# Substitution by substitution: a nanobody against a DUF1987 protein

The target, a DUF1987 domain-containing protein from Bacteroidota: MENYSLEASPKTPEIKFDLKQGSLQIKGWSVPENALEFYIPLMDALDKYADIAKPTTKVNIELEYFNTSTSKSIMGVLKKLERIHNGGSEVTVNWHYDKDDEDMLQAMEDYKQVVNIPIQGIVIPDKN

The starting nanobody (VHH): QVKLQQSGGGLVQPGGSLRLSCAASESLRGVLARGWYRQAPGNQRELVATIRGRGTIFYADSVKGRFTISRDNAKNTVYLQMNNLEPGDTAVYYCNLVQKIGLHGPRHYWGQGTQVTVSS

Here is the predicted structure of the unmutated complex.
């Protein structure tokens, strides 16, 4: 069973998915030219993980900025996590957002309305 | 309207150092990144270094280990320390600020440009 790991680039986030521990981190900016293509490997890793899901699954979304096409890919990730949750793993999502970033907070609230997994906001302190 | 005022630059011998500064005329909300680009004659403008709002830094491969980006958010200023300069670093350097504006694409602000010349 192989973990999925990707270093951040100027246009794409860092991704660290530890399938043995049941942890997923997505961090940085997500403005790929083709979000569907960029996120396919993560979707595949989530499908593999679903077969061996750990009793708990901790997810940290630490996106600072993302484009509209990434928004659809995030929904896809959350839907796969929802299936993992319904299959018996206790999935929790920590959604990190900057203080006063109303768009990022609203995105979290929108996702909370359409998936059945716990999503909690984690406010990032001022960036001075 | 926000202005980015650059200072620093000039003529230096190979192996020398320069420090560039770029101050914004006012504080902006939603700053996603501050950075430096450069453009030599006949070339495209290229990223040199950028620092994101949460502190992540990227450098162009050609300047890693020699250049250091830093910022002072209280002064609305970003800096570029350039050490061990090479003739290939000769270019006009532009500071850049990227601002998130709602659901629209980001807005870019650019400084006036500062010539850096590395020549013996």

The site combined aromatic and acidic surfaces. Binder L32, A33, R52 and P106 gathered around target W29 and Y65, while binder F58 lay against target S9 and P10. Binder R29, R54 and K100 formed salt bridges with target D100, D98 and D101, respectively.

All structures and binding effects here were predicted; none were measured. Numbering is sequential along each chain and follows no antibody scheme. Each variant was built from and compared with the reference, the best design up to that point.

## 1. R54W+K100R

Introducing R54W+K100R gave no real shift in predicted binding, so the reference stayed. In CDR2, W54 traded arginine's salt bridge with target D98 for a hydrogen bond and spread across target E62, L63, E64, H96, Y97 and I124. In CDR3, R100 kept the bridge to target D101, but binder P106 lost target Y65. Gains and losses may have cancelled.

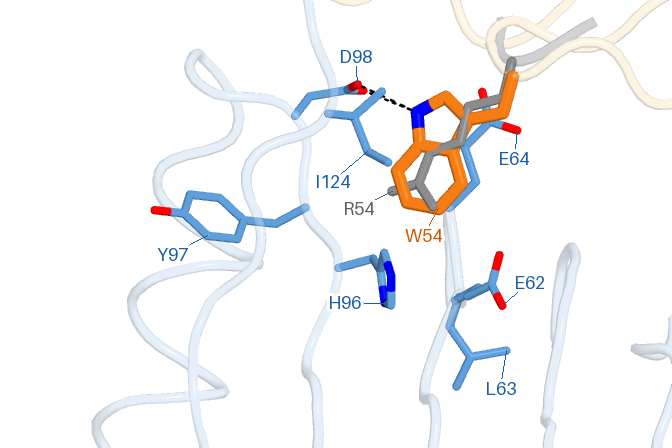
R54W beside target E62, E64, H96, Y97 and D98, with the old side chain gray, the new one orange and the target's residues blue. The close-ups each come from a single predicted structure, whose polar contacts are dashed; the text goes by what most predictions agree on, which may be fewer bonds.

## 2. R52A+K100R

With R52A+K100R, the nanobody was predicted to bind far less readily. No reliable pose emerged. Binder R52 had hydrogen-bonded to the backbone of target P10 and leaned on target W29. Alanine is probably too short for either job, making it a likelier cause than the conservative K100R.

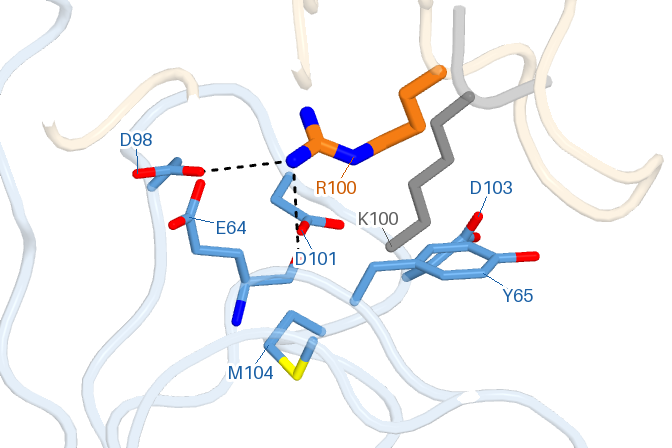
K100R near target Y65, D98, D101 and D103.

## 3. R52K+K100R+H104Y

The model estimated that R52K+K100R+H104Y diminished binding. K52 preserved arginine's contacts and added packing on target P10, R100 added a salt bridge to target D103, and CDR3 position 104 had no lasting contact before or after. These contacts did not explain the decline.

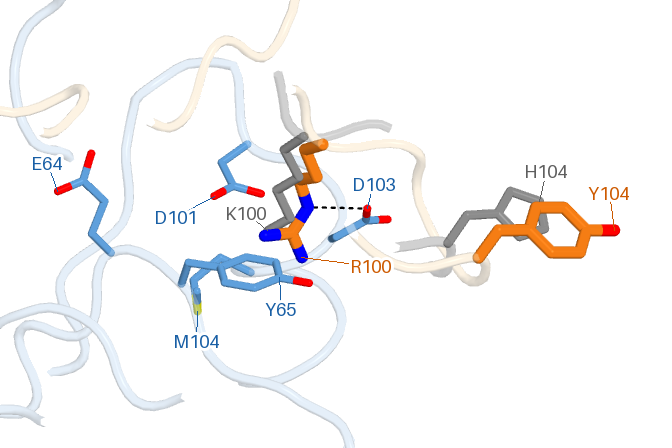
K100R and H104Y with target Y65, D101, D103 and M104.

## 4. R54W+G102S+H104Y

R54W+G102S+H104Y made the binder superior to the reference in predicted binding, and all three were carried forward. W54 again laid its broad ring over the target strands carrying E62, L63, H96 and Y97, and hydrogen-bonded to target D98. Binder S102 only grazed target D103, as glycine had, and Y104 found no steady partner. Tryptophan made the visible difference, but it had brought no net gain in variant 1, so the credit belonged to the set.

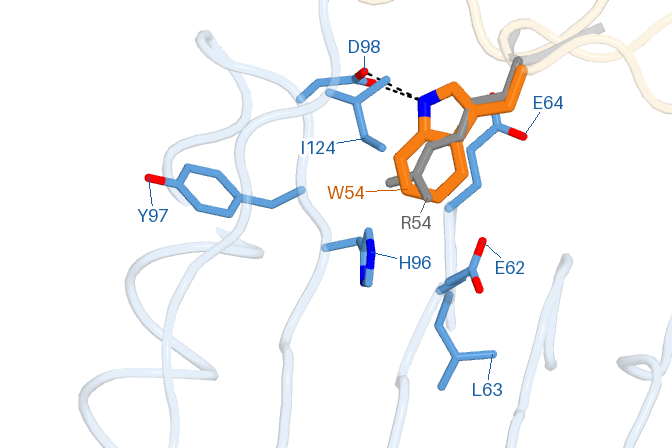
R54W among target E62, L63, H96, Y97, D98 and I124.

## 5. L32P+R52Q+K100R

L32P+R52Q+K100R was computed to be strongly affinity-lowering, and the complex could not be placed with confidence. In CDR1, L32 had touched both target W29 and Y65. Proline shortens that reach and constrains the backbone, while glutamine removes the charge at binder position 52. Either could have loosened the hold around target W29.

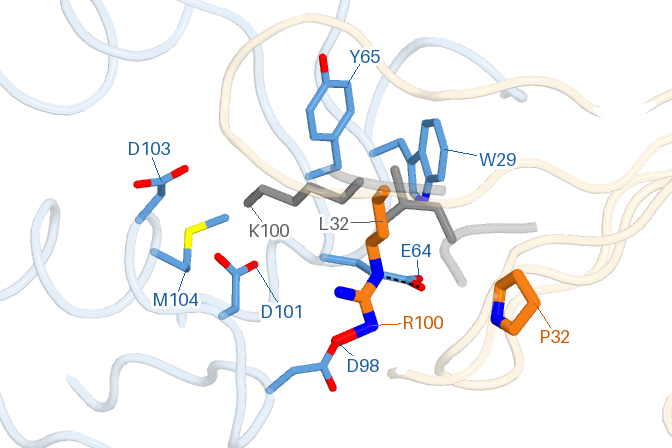
K100R and L32P with target W29, Y65 and D101.

## 6. G55Y+S102H

For G55Y+S102H, the expected strength of binding shrank sharply, leaving no dependable pose. Binder G55 had made no steady contact and S102 had merely brushed target D103, so lost contacts offered little explanation. Perhaps the rings did not fit, or CDR2 needed glycine's flexibility.

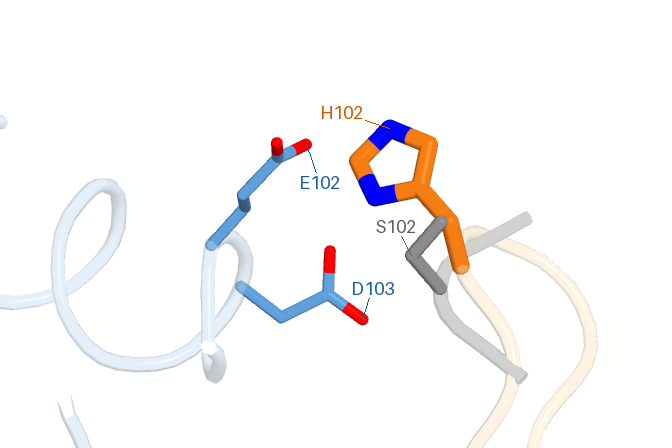
S102H beside target E102 and D103.

## 7. R29N+L32D+G55A

Introducing R29N+L32D+G55A brought a steep decline in predicted binding and no trustworthy structure. Binder R29 had rested on target D100, and L32 on target W29 and Y65. Swapping a greasy side chain for a carboxylate near an acidic surface was plausibly costly, though removing R29 or G55 may also have mattered.

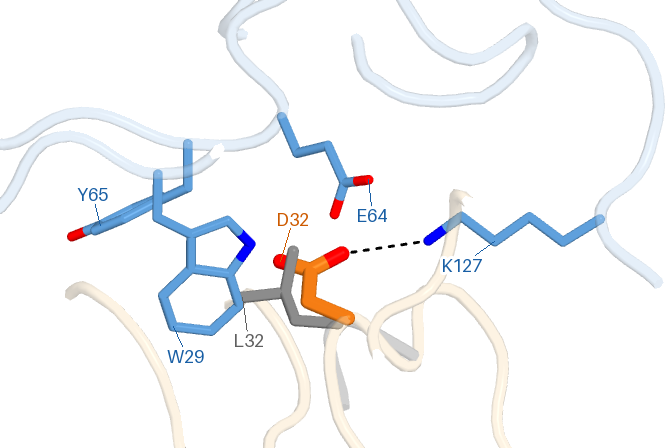
L32D near target W29, E64, Y65 and K127.

## 8. A33T+F58W

Carrying A33T+F58W, the nanobody was modelled as binding much less readily. T33 still touched target W29, but W58 gave up the packing that F58 had made along target A8, S9 and P10. Binder K100 also lost packing on target D101, and P106 on target Y65. The larger ring probably fitted that loop poorly.

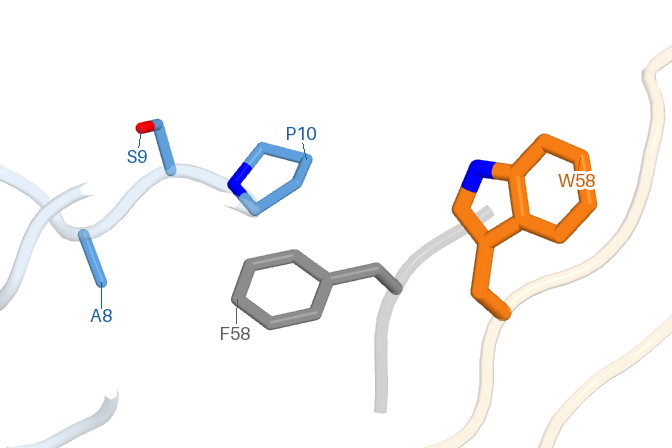
F58W beside target A8, S9 and P10.

## 9. R52L+F58Y+S102K

By the model's estimate, R52L+F58Y+S102K greatly diminished binding. L52 sat against target G28 and W29, but its nonpolar side chain could not hydrogen-bond to target P10. Y58 lost target A8, and framework N73 lost its packing on target N128. New contacts, including a salt bridge from K102 to target E102, apparently could not compensate.

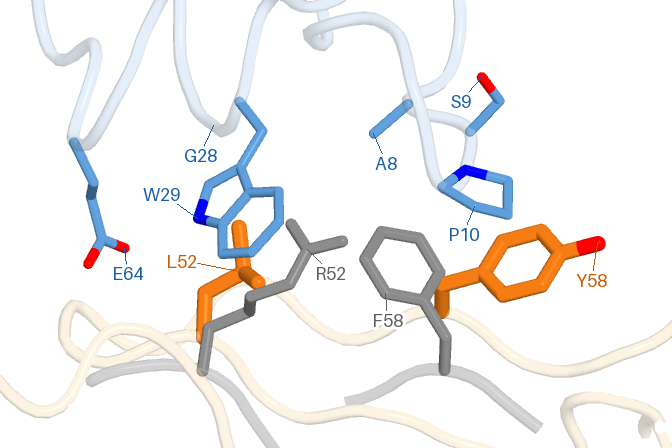
F58Y and R52L with target A8, P10, G28 and W29.

## 10. L32F+G53A+W54Y

L32F+G53A+W54Y left the binder far inferior to the reference in predicted binding, without a convincing pose. Binder G53 and W54 had both made backbone hydrogen bonds to target E64. Alanine may have distorted that stretch, tyrosine may have covered less surface than tryptophan, and F32 may have crowded target W29 and Y65.

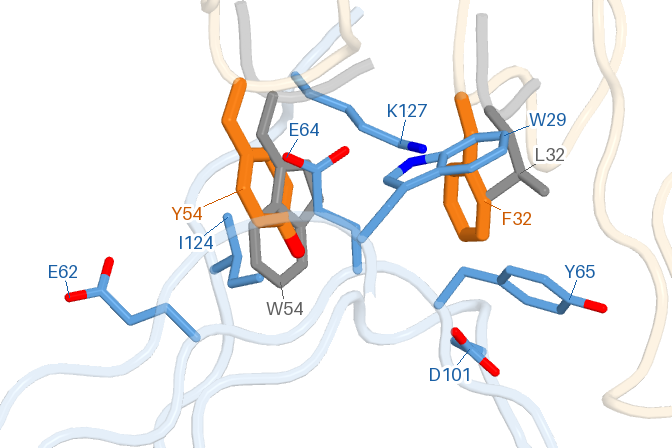
W54Y and L32F with target W29, E62, E64, Y65 and I124.

## 11. R52K+G105E+P106V

R52K+G105E+P106V was computed to be affinity-enhancing and became the reference. K52 kept the hydrogen bond to target P10 and also packed against it, as framework L47 now did. V106 retained target Y65, which E105 only skimmed, and binder L103 gained packing and a backbone hydrogen bond with target D103. Since R52K had also appeared in the weaker variant 3, replacing glycine and proline may have helped by letting CDR3 settle differently.

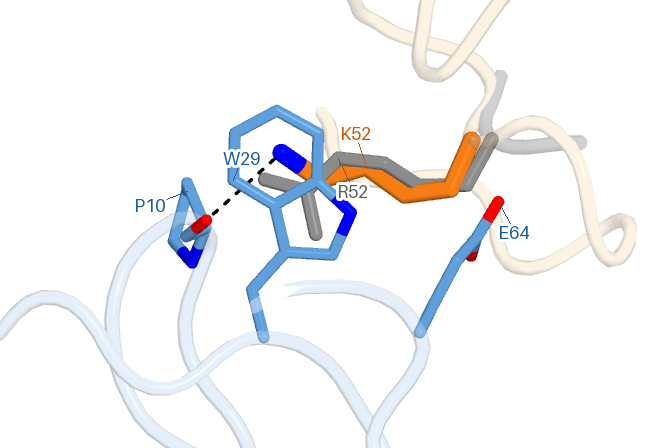
R52K beside target P10, W29 and E64.

## 12. G53N+E105A

For G53N+E105A, predicted binding strength shrank. N53 kept the backbone hydrogen bond to target E64 and A105 gained one to target Y65, but binder K52 no longer packed against target P10. Replacing G53 may have strained CDR2 and displaced its neighbour.

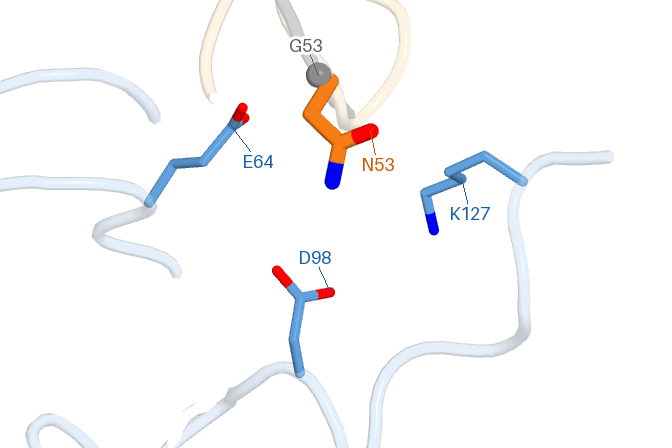
G53N near target E64, D98 and K127.

## 13. K52R+L103I

Introducing K52R+L103I produced a decline in modelled binding. R52 matched lysine's contacts, whereas I103 kept its backbone hydrogen bond but lost leucine's packing on target D103, M104 and A107. Binder Y104 lost contacts with target Y65 and F66, and L47 with target P10. Isoleucine branches closer to the backbone, which may have suited this helical patch poorly.

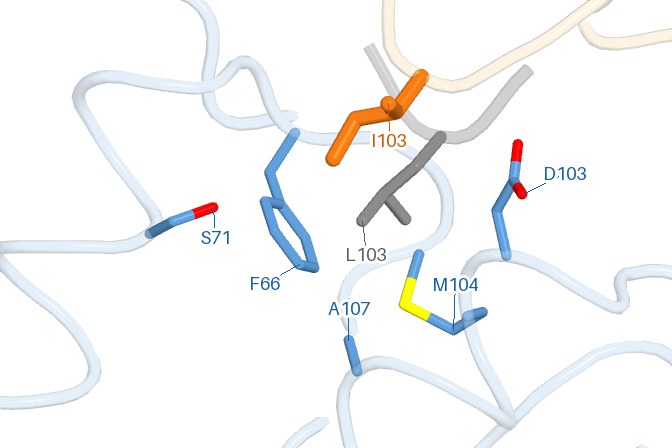
L103I with target F66, D103, M104 and A107.

## 14. K52T+W54R+Y104F

With K52T+W54R+Y104F, the nanobody was expected to bind far less readily. The shorter T52 hydrogen-bonded to target E64 and abandoned target P10. R54 recovered its salt bridge with target D98 but no longer covered target H96 and Y97. F104 kept tyrosine's packing, so the CDR2 substitutions were the likelier causes.

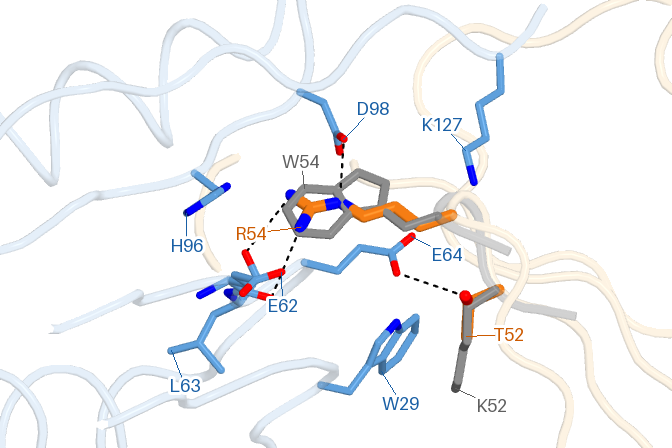
W54R and K52T with target W29, E64, H96 and D98.

## 15. K100R+Y104F

The model estimated that K100R+Y104F boosted binding, and both were kept. R100 held the salt bridge to target D101, giving up packing there and on target Y65 while gaining a hydrogen bond to the backbone of target E64. F104 lost tyrosine's hydrogen bond to target S71 but retained its backbone bond to target Y65 and its packing on target F66, N67, T68 and S71. The hydroxyl seemed dispensable. No earlier variant containing K100R had improved, so any benefit from arginine may have depended on context.

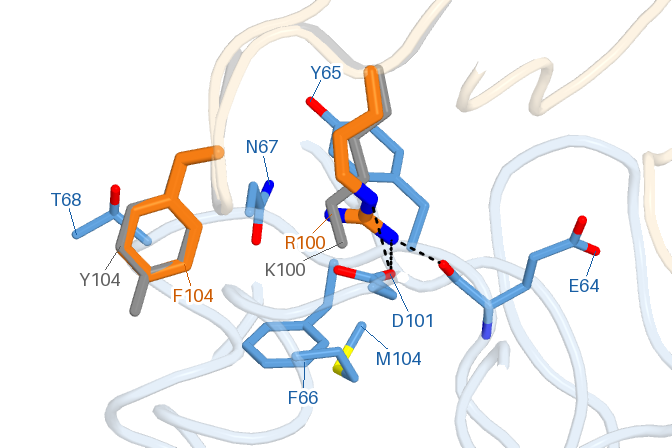
Y104F and K100R with target E64, Y65, F66, T68 and D101.

## 16. V31Y+K52Y+V106M

V31Y+K52Y+V106M made the binder markedly inferior to the reference in predicted binding, and the pose moved. Y52 lost target P10 and lay against target W29, E64 and Y65. M106 moved from target Y65 to N67 and T68, while Y31 scarcely reached target D103. Binder R29 gained contacts, but L32 and A33 came away from target W29. The added bulk probably pushed the nanobody out of its seat.

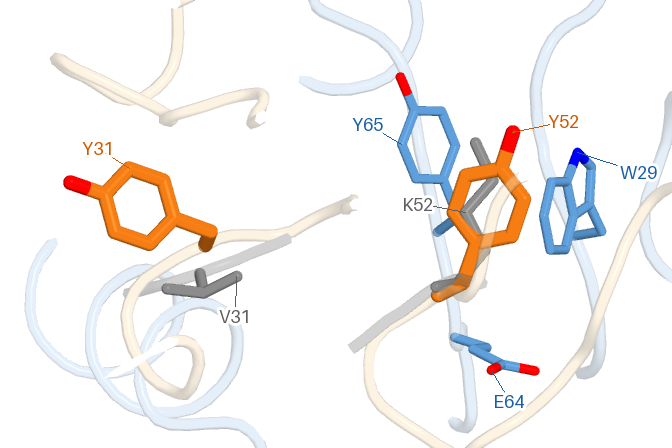
K52Y and V31Y near target W29, E64 and Y65, with the old binder laid onto the new pose.

## The best design and what this target wants

Variant 15 was the best overall, with far better predicted binding than the start. It carried R52K+R54W+K100R+G102S+H104F+G105E+P106V.

Its sequence: QVKLQQSGGGLVQPGGSLRLSCAASESLRGVLARGWYRQAPGNQRELVATIKGWGTIFYADSVKGRFTISRDNAKNTVYLQMNNLEPGDTAVYYCNLVQRISLFEVRHYWGQGTQVTVSS

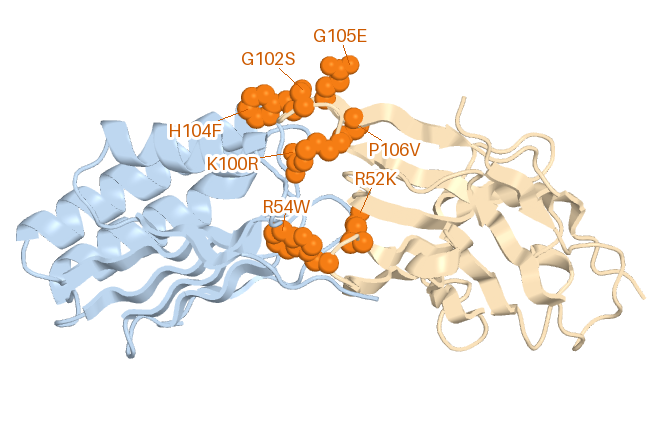
The whole final complex, with the target pale blue, the binder pale orange and side chains that differ from the start as orange spheres.

The predictions favored a nonpolar cover over target W29 and Y65, supplied by binder L32, A33, V98 and V106. At target P10, they favored a long, positively charged hydrogen-bond donor at binder position 52, flanked by L47 and F58. Binder W54 provided a broad aromatic face for the target strands, and framework N73 held target K127 and N128. In CDR3, the preferred arrangement was a positive residue at 100 facing target D101, leucine at 103 against the target helix, and an aromatic ring at 104 beside target F66.

Most substitutions came in groups, so the warnings are inferences. The predictions argued against short, nonpolar or aromatic residues at binder position 52, and against replacing L32, enlarging F58 or giving side chains to G53 and G55. Even on this acidic site, an extra salt bridge did not guarantee better predicted binding; close packing and hydrogen bonds to the target backbone appeared to matter more.